# Nanobody mutations against Mycobacterium tuberculosis alpha-mannosidase

The starting design is a 113-residue nanobody modelled against alpha-mannosidase from Mycobacterium tuberculosis. All structures and binding outcomes here are computed, and none has been measured.

Target: MPFTLGAGAHLQADIALSIPAGAPPGPYPVRAQLRVVDTAVPAAWRQVVEDVCVVTVGADSDLEELVYLVDGPADIELAAGDRARLAVTIGSRAHAELALDAHSISPWGTWEWIGPPALGAVLPARGMAKLAFDVTPPAWLEPGQWWALVRVGCAGQLVYSPAVKVSVT

Starting nanobody: DVQLVESGGGLVQPGGSLRLSCAASESIISRNNMAWYRQGPGEQRELVAVILLDGFALYADSVKGRFTISRDNAKNMVYLLMSNLRPEDTAVYYCNRRSTAPWGQGTQVTVSS

This is the structural model for those sequences.
């Protein structure tokens, strides 16, 4: 879907998804791909591909999922220069230990203070793990509101938290 | 508004047992994963056990093997059976669908000789 954005502009678009009749049951990552045709933009920025959600076919209840969001995250309110945590708790049905990778997801321009971008952890067999990212707005930051969420990868699954509000006063 | 009512707490000796109950004023319990949390003196509230809609249960390491979470969706009830209680289990116990939802009053469990 071609479109043109000016500097500082944003676009919100709805995309309809169709599931082929023969698609096997299971999770399917949805990928967004952006291609920029403006040659004034550096080549490294002319194509972006990112997983944006997971669609589960044939389903679904969480009964077949090995890895689950069991708690968190919460809205965050703090003063500039203070510290808070963006945290989730992940549970496992697996009979073995699993490796997690997790990412904080937040708007452009916040990655220096909502992060780190990636975090590794161990998810115990039939247990739980808590994952937390620091939120450390610099003392000079003007008051404002942003969004953030956590994406967790484990055992071939992606688990996304709800987005939460980050309010800096 | 929706209320969560915890009950069944009390004073018990080490090694004893208690069964906590959680009721809601609406069909909250039958439509959500549910959890028990606890908050000891001077401590932050911590997750103790989770029960999914299908009855699959998860436990914090500190209570695994001693506590059992269960649900009765028809009665809109969640339970926590606590066995082999220890002094460190002393806390106010809360049920909730998630840590960000409004809390009930909780029920006090005290384990003391």
């Amino acid at each position: 879907m071609p479109f043109t954005l000016g500097a500082g502009a944003h676009l919100q678009a709805d995309i309809a998804l169709s599931i082929p009749a023969g698609a096997p049951p299971g999770p399917y990552p949805v990928r967004a791909q952006l291609r920029v045709v403006d040659t004034a933009v550096p080549a490294a920025w002319r194509q972006v591909v990112e997983d944006v959600c997971v669609v589960t076919v044939g389903a679904d209840s969480d009964l077949e999922e090995l890895v689950y969001l069991v708690d968190g995250p919460a809205d965050i309110e703090l003063a500039a220069g203070d510290r808070a945590r963006l945290a989730v708790t992940i549970g496992s049905r697996a009979h073995a230990e699993l490796a997690l990778d997790a990412h904080s997801i937040s708007p452009w321009g916040t990655w220096e203070w909502i992060g780190p971008p990636a975090l590794g952890a161990v998810l115990p067999a039939r247990g739980m793990a808590k994952l937390a990212f620091d939120v450390t707005p610099p003392a000079w930051l003007e008051p404002g509101q942003w969004w953030a969420l956590v994406r967790v990868g484990c055992a071939g699954q992606l688990v996304y938290s709800p987005a939460v509000k980050v309010s800096v006063t | 508004d929706v209320q969560l009512v915890e009950s069944g707490g009390g004073l018990v000796q080490p090694g004893g047992s208690l069964r906590l109950s959680c009721a809601a004023s609406e069909s909250i319990i039958s439509r959500n994963n549910m959890a028990w949390y606890r908050q000891g003196p001077g401590e932050q509230r911590e997750l103790v056990a989770v029960i999914l809609l299908d009855g699959f249960a998860l436990y914090a390491d500190s209570v695994k093997g001693r506590f059992t979470i269960s649900r009765d969706n028809a009665k809109n009830m969640v339970y926590l059976l606590m066995s082999n209680l220890r002094p460190e289990d002393t806390a106010v116990y809360y049920c909730n669908r998630r840590s960000t939802a409004p809390w009930g009053q909780g029920t006090q469990v005290t384990v003391s000789s």

Numbering is sequential along each chain, not by an antibody scheme. The nanobody's CDR2 lies across target strands and loops: Val50 meets target Val70, Leu52 meets Tyr68, and Leu58 covers Arg126, Gly127 and Met128. Beside them, binder Phe56 rests against target Arg93 and Arg126, while binder Asp54 forms a salt bridge with Arg93.

Framework Tyr37 and CDR3 Ser99 both hydrogen-bond to target Asp71. Framework Leu47 touches target Met128, and CDR3 Thr100 touches target Ala74.

Each mutant alters the binder and is compared with the baseline, the best design so far.

## L58I

What happens when CDR2 Leu58 becomes its isomer?

Prediction: L58I impairs binding. Leucine fits against target Arg126, Gly127 and Met128, whereas the mutant has no reliable pose. Isoleucine branches closer to the backbone, which may suit this loop poorly.

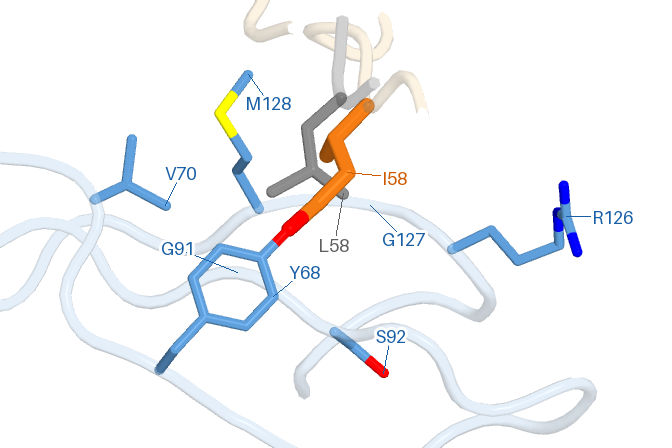
L58I near target Arg126, Gly127 and Met128, with the old side chain gray, the new one orange and target residues blue. Here and below, any dashes link polar atoms that lie close in one sampled model; the text counts only contacts that most of the models share.

## D54G

How does removing the side chain of Asp54 affect the design?

Prediction: D54G underperforms in silico. Glycine cannot form the salt bridge to target Arg93, and the mutant's placement is uncertain. Lost charge or a floppier CDR2 could be responsible.

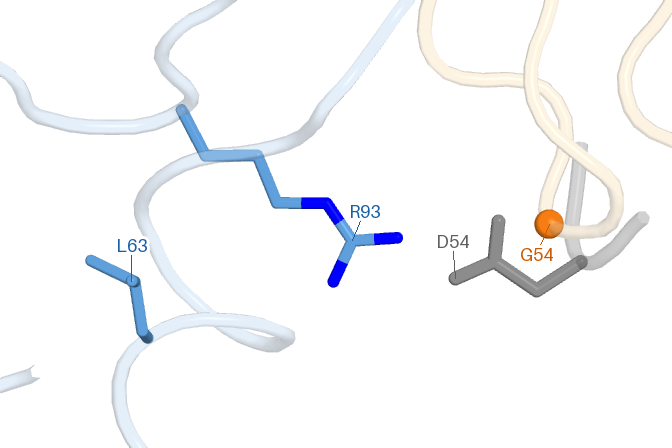
D54G with target Leu63 and Arg93.

## V50F

What does an aromatic ring do at CDR2 position 50?

Prediction: V50F increases predicted affinity and becomes the baseline. Valine reaches only target Val70, while phenylalanine also reaches Tyr68, probably covering this hydrophobic strand surface more fully.

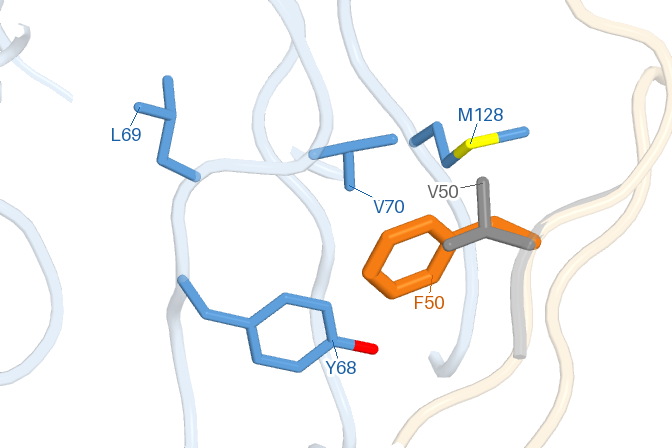
V50F beside target Tyr68 and Val70.

## Y59V/S99T

How do two beta-branched residues fare, in CDR2 and CDR3?

Prediction: Y59V/S99T is harmful, leaving no dependable pose. Binder Tyr59 only grazes target Met128, but Ser99 hydrogen-bonds to target Asp71 through both backbone and side chain. Threonine's extra methyl might disturb that geometry, though either mutation could be responsible.

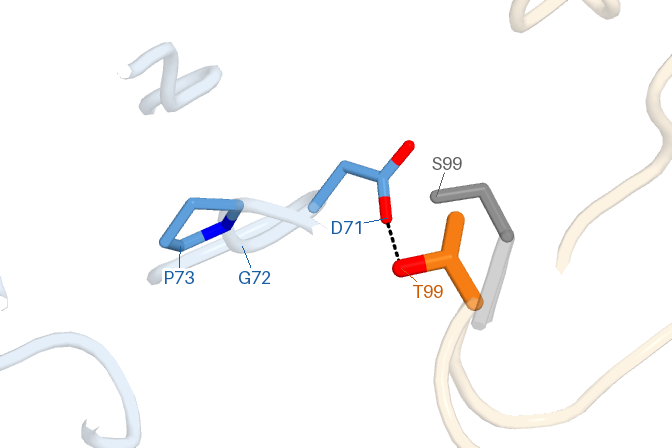
S99T near target Asp71, Gly72 and Pro73.

## F50M

What if position 50 is hydrophobic but flexible?

Prediction: F50M sharply decreases predicted affinity. The baseline's ring spans target Tyr68 and Val70, while the mutant cannot be placed with confidence. This suggests that a flat, rigid shape matters beyond hydrophobicity.

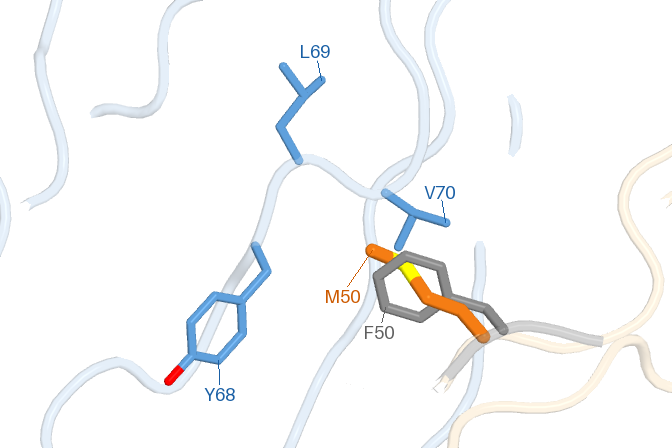
F50M beside target Tyr68, Leu69 and Val70.

## F50M/F56D

What follows when Met50 is paired with an acid at 56?

Prediction: F50M/F56D greatly impairs binding. Both CDR2 rings are removed, including Phe56, which lies against target Tyr68, Ser92, Arg93 and Arg126, and no clear pose emerges. Aspartate might complement the arginines, but it does not rescue F50M, and its own effect is unknown.

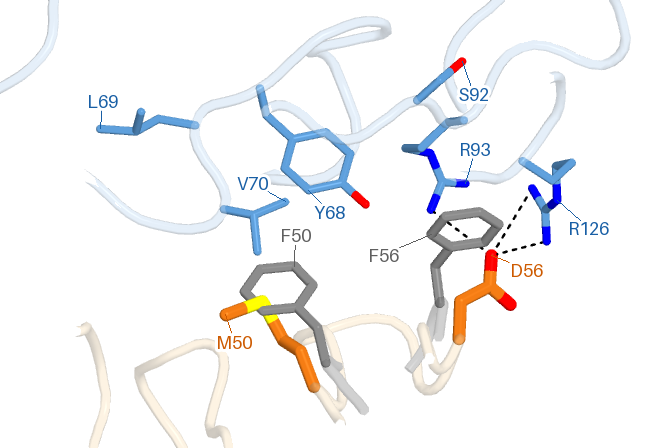
F50M/F56D with target Tyr68, Val70, Arg93 and Arg126.

## L58E

How does a negative charge behave at position 58?

Prediction: L58E underperforms badly in silico, with no trustworthy pose. Baseline Leu58 nestles among target Tyr68, Gly91, Arg126, Gly127 and Met128. Despite the nearby arginine, a carboxylate would probably be costly to bury here.

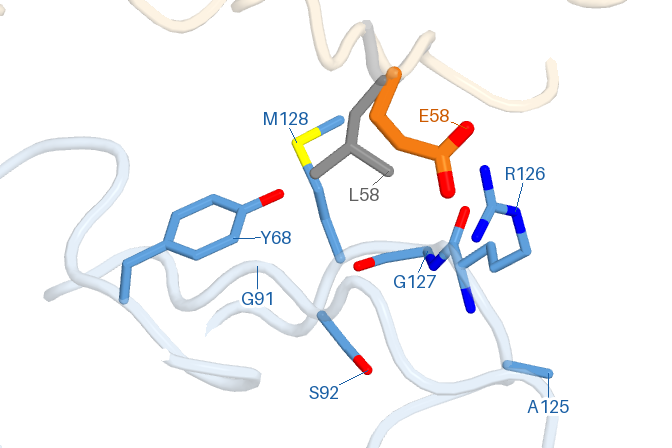
L58E laid onto the baseline pose, near target Arg126, Gly127 and Met128.

## D54E/T100N

What comes of a longer acid at 54 and an amide at 100?

Prediction: D54E/T100N is harmless, performing about like the baseline, which stays. Binder Glu54 keeps the salt bridge to target Arg93, and Asn100 touches target Ala74 as threonine does. The long arginine can plausibly accommodate either acid.

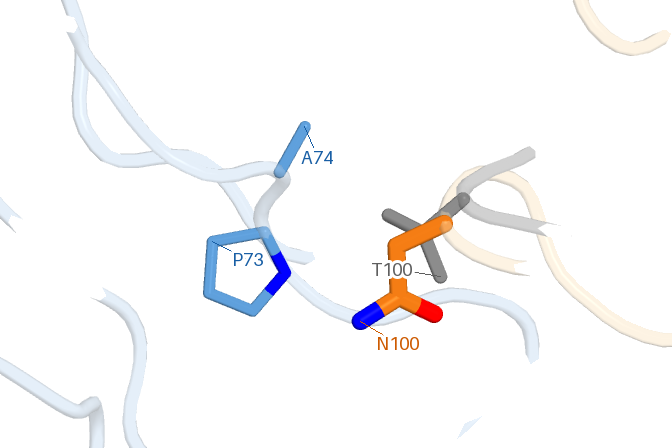
T100N beside target Pro73 and Ala74.

## F56I/L58Y

What if the aromatic and aliphatic roles at 56 and 58 are exchanged?

Prediction: F56I/L58Y is very harmful. The original pair covers target Tyr68 and the surface around Arg93 and Arg126, but the mutant's position is unresolved. Isoleucine may cover too little, or tyrosine may be too bulky.

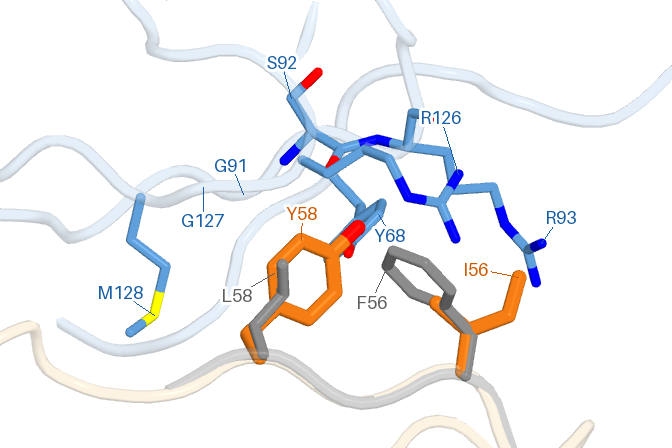
F56I/L58Y laid onto the baseline pose, near target Tyr68, Arg93, Arg126 and Met128.

## Y59D

How does the design respond to an acid at CDR2 position 59?

Prediction: Y59D leaves predicted affinity essentially unchanged and is not carried forward. Both tyrosine and aspartate merely brush target Met128, suggesting that this side chain contributes little.

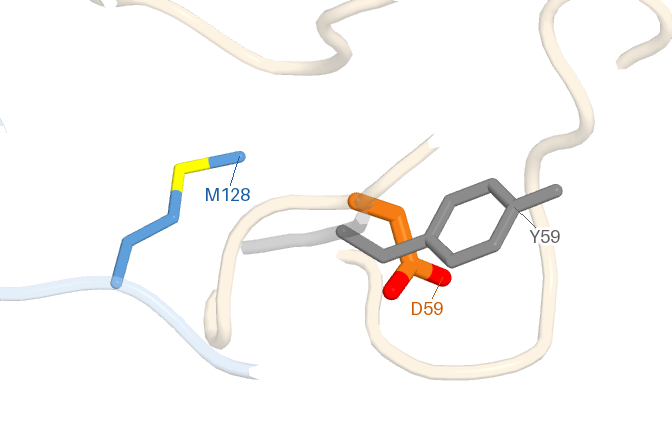
Y59D near target Met128.

## S99R/T100N

What happens when CDR3 carries both arginine and asparagine?

Prediction: S99R/T100N greatly improves binding and becomes the baseline. Binder Arg99 replaces serine's hydrogen bonds to target Asp71 with a salt bridge and also lies against Ala74. Binder Asn100 gives up threonine's packing on Ala74, only skimming that loop and target Val164. The charge pair is a plausible explanation, although neither mutation is tested alone.

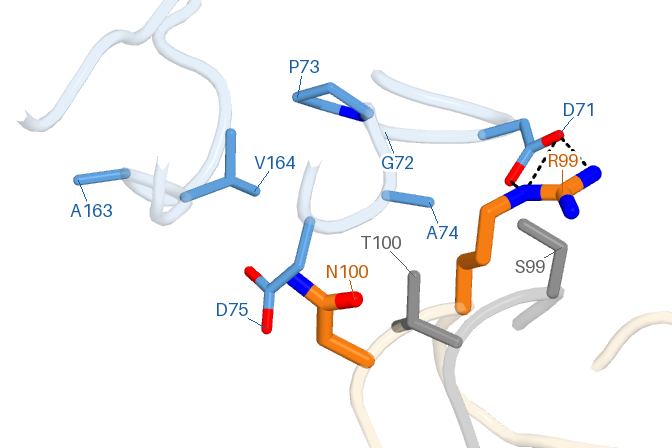
S99R/T100N with target Asp71, Pro73, Ala74 and Val164.

## F50M/Y59W

How does Met50 fare alongside a larger ring at 59?

Prediction: F50M/Y59W falls far below the baseline in silico, without a convincing pose. In this baseline, Phe50 rests on target Val70 and Tyr59 hardly reaches target Met128. F50M alone could explain the drop, so little is learned about tryptophan.

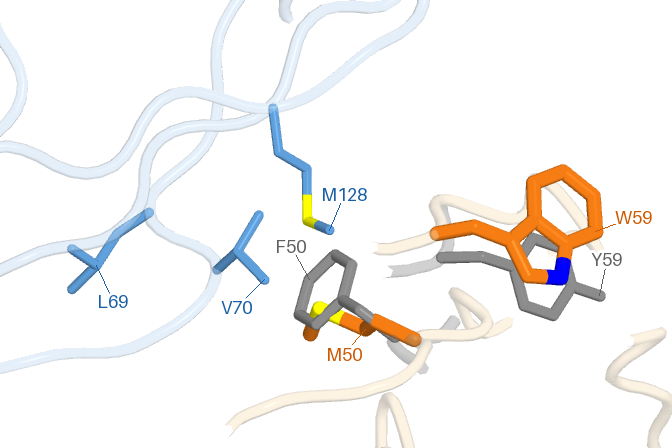
F50M/Y59W with target Val70 and Met128.

## D54P/F56H

What do proline and histidine do in this stretch of CDR2?

Prediction: D54P/F56H strongly decreases predicted affinity. Binder Pro54 loses the salt bridge to target Arg93 and makes no stable contact. His56 keeps phenylalanine's contact with target Arg126 and adds a hydrogen bond, but leaves Ser92 and Arg93. Binder Phe50 and Leu58 gain target Tyr68, while Leu58 loses Gly91. These gains apparently cannot offset releasing Arg93.

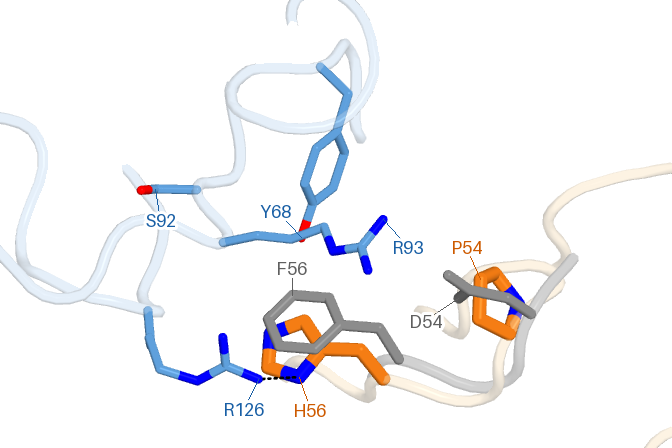
D54P/F56H near target Ser92, Arg93 and Arg126.

## L52A/Y59S

What results from shrinking two CDR2 side chains?

Prediction: L52A/Y59S is helpful and becomes the baseline. Binder Ala52 still touches target Tyr68, and Ser59 remains marginal at Met128. Binder Phe50 and Phe56 both regain contact with Tyr68. A smaller residue at 52 may let the rings settle closer, but the two mutations cannot be separated.

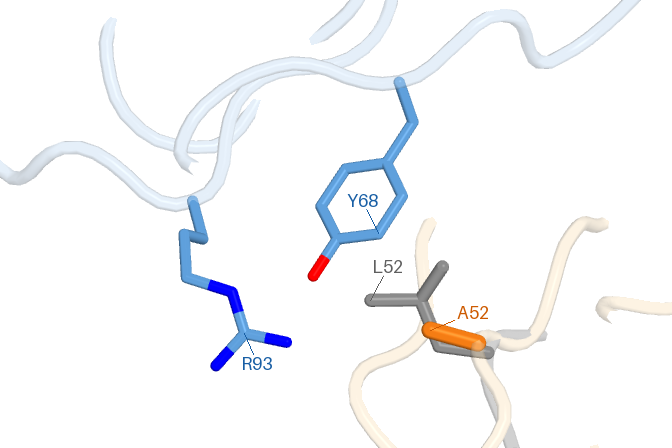
L52A beside target Tyr68 and Arg93.

## F50M/R99Y

What is the effect of Met50 with tyrosine at 99?

Prediction: F50M/R99Y severely impairs binding. The pose shifts, with binder Tyr99 trading arginine's salt bridge for packing along target Leu69, Asp71, Gly72, Pro73 and Pro162. Met50 keeps target Tyr68 and Val70 and adds Leu63. However, binder Tyr37 loses target Asp71 and Ala52 loses Tyr68, so the new contacts seem a poor exchange.

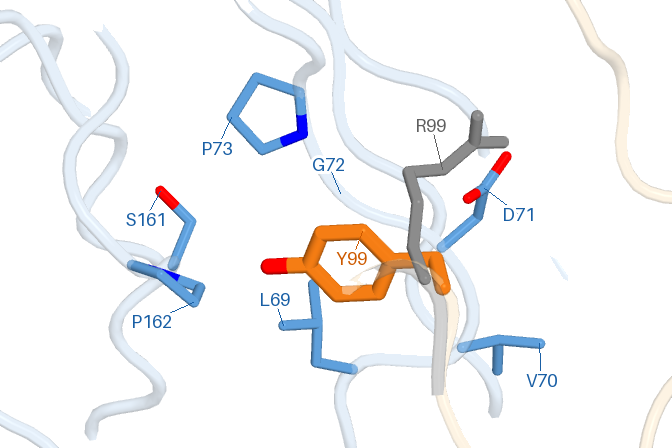
R99Y near target Asp71, Pro73 and Pro162, with the old binder laid onto the new pose.

## F50M/R99I

And Met50 with isoleucine at 99?

Prediction: F50M/R99I also underperforms by a wide margin in silico. Binder Ile99 touches target Asp71 and Ala74, with a backbone hydrogen bond to Asp71 but no salt bridge. Met50 retains target Tyr68 and Val70, while binder Ala52 loses Tyr68 and Phe56 loses Ser92. The missing charge may matter, but F50M obscures its cost.

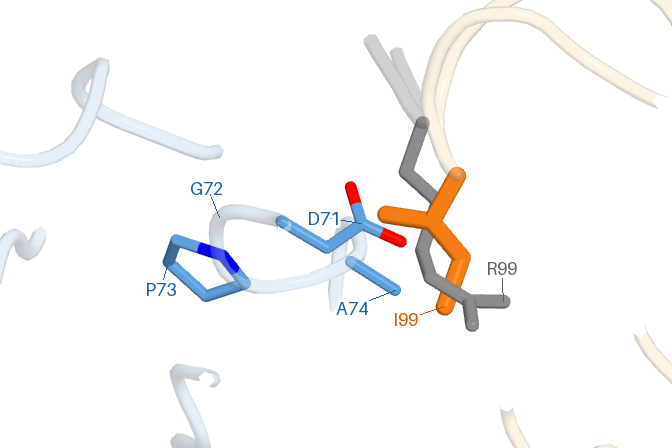
R99I beside target Asp71 and Ala74.

## F50V

What happens if position 50 returns to valine?

Prediction: F50V decreases predicted affinity. Valine keeps target Val70 but loses Tyr68. Binder Ala52 also loses Tyr68 and Leu47 loses Val70, although Arg99 gains packing against target Asp71. The ring appears to support neighboring contacts as well as its own.

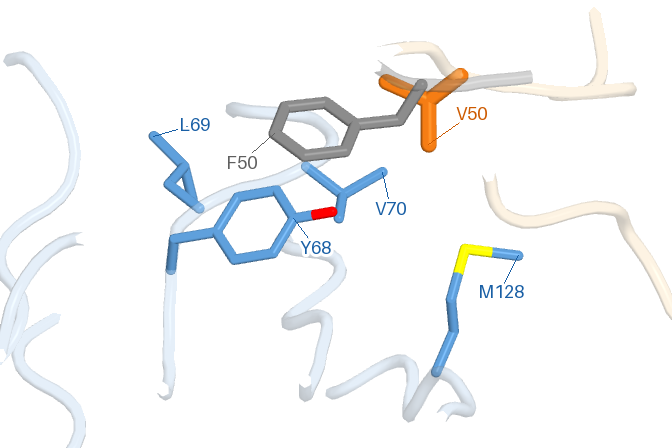
F50V beside target Tyr68 and Val70.

## The final design

The best design carries V50F/L52A/Y59S/S99R/T100N. It far outperforms the start in silico, with moderate confidence in the modelled interface.

Final nanobody: DVQLVESGGGLVQPGGSLRLSCAASESIISRNNMAWYRQGPGEQRELVAFIALDGFALSADSVKGRFTISRDNAKNMVYLLMSNLRPEDTAVYYCNRRRNAPWGQGTQVTVSS

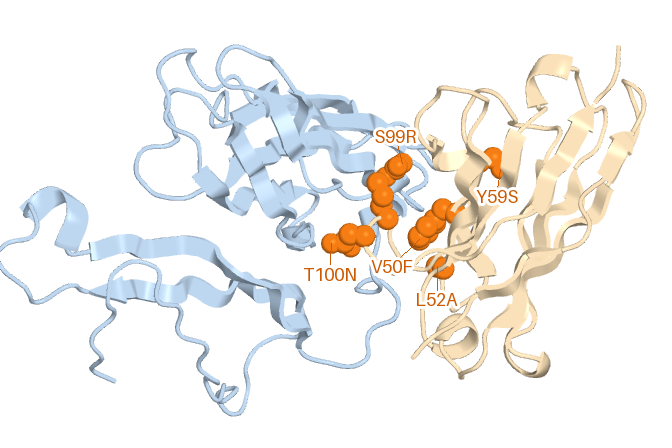
The final complex, with the target pale blue, the binder pale orange and side chains that differ from the start as orange spheres.

## What the predictions favor

On target Tyr68 and Val70, the predictions favor an aromatic ring at binder position 50, with the best evidence supporting phenylalanine over valine or methionine. A small neighbor at 52 fits this arrangement.

They also favor opposite charges at two target sites: aspartate or glutamate at binder 54 for Arg93, and arginine at binder 99 for Asp71, although Arg99 is supported only in combination. Framework Tyr37 and Leu47 complete the contacts around target Asp71 but are never varied.

Around target Arg126, the preferred binder residues are Phe56 and Leu58. Avoid isoleucine or glutamate at 58, methionine at 50, and losing the acid at 54. Binder positions 59 and 100 sit at the edge and appear to tolerate small polar side chains.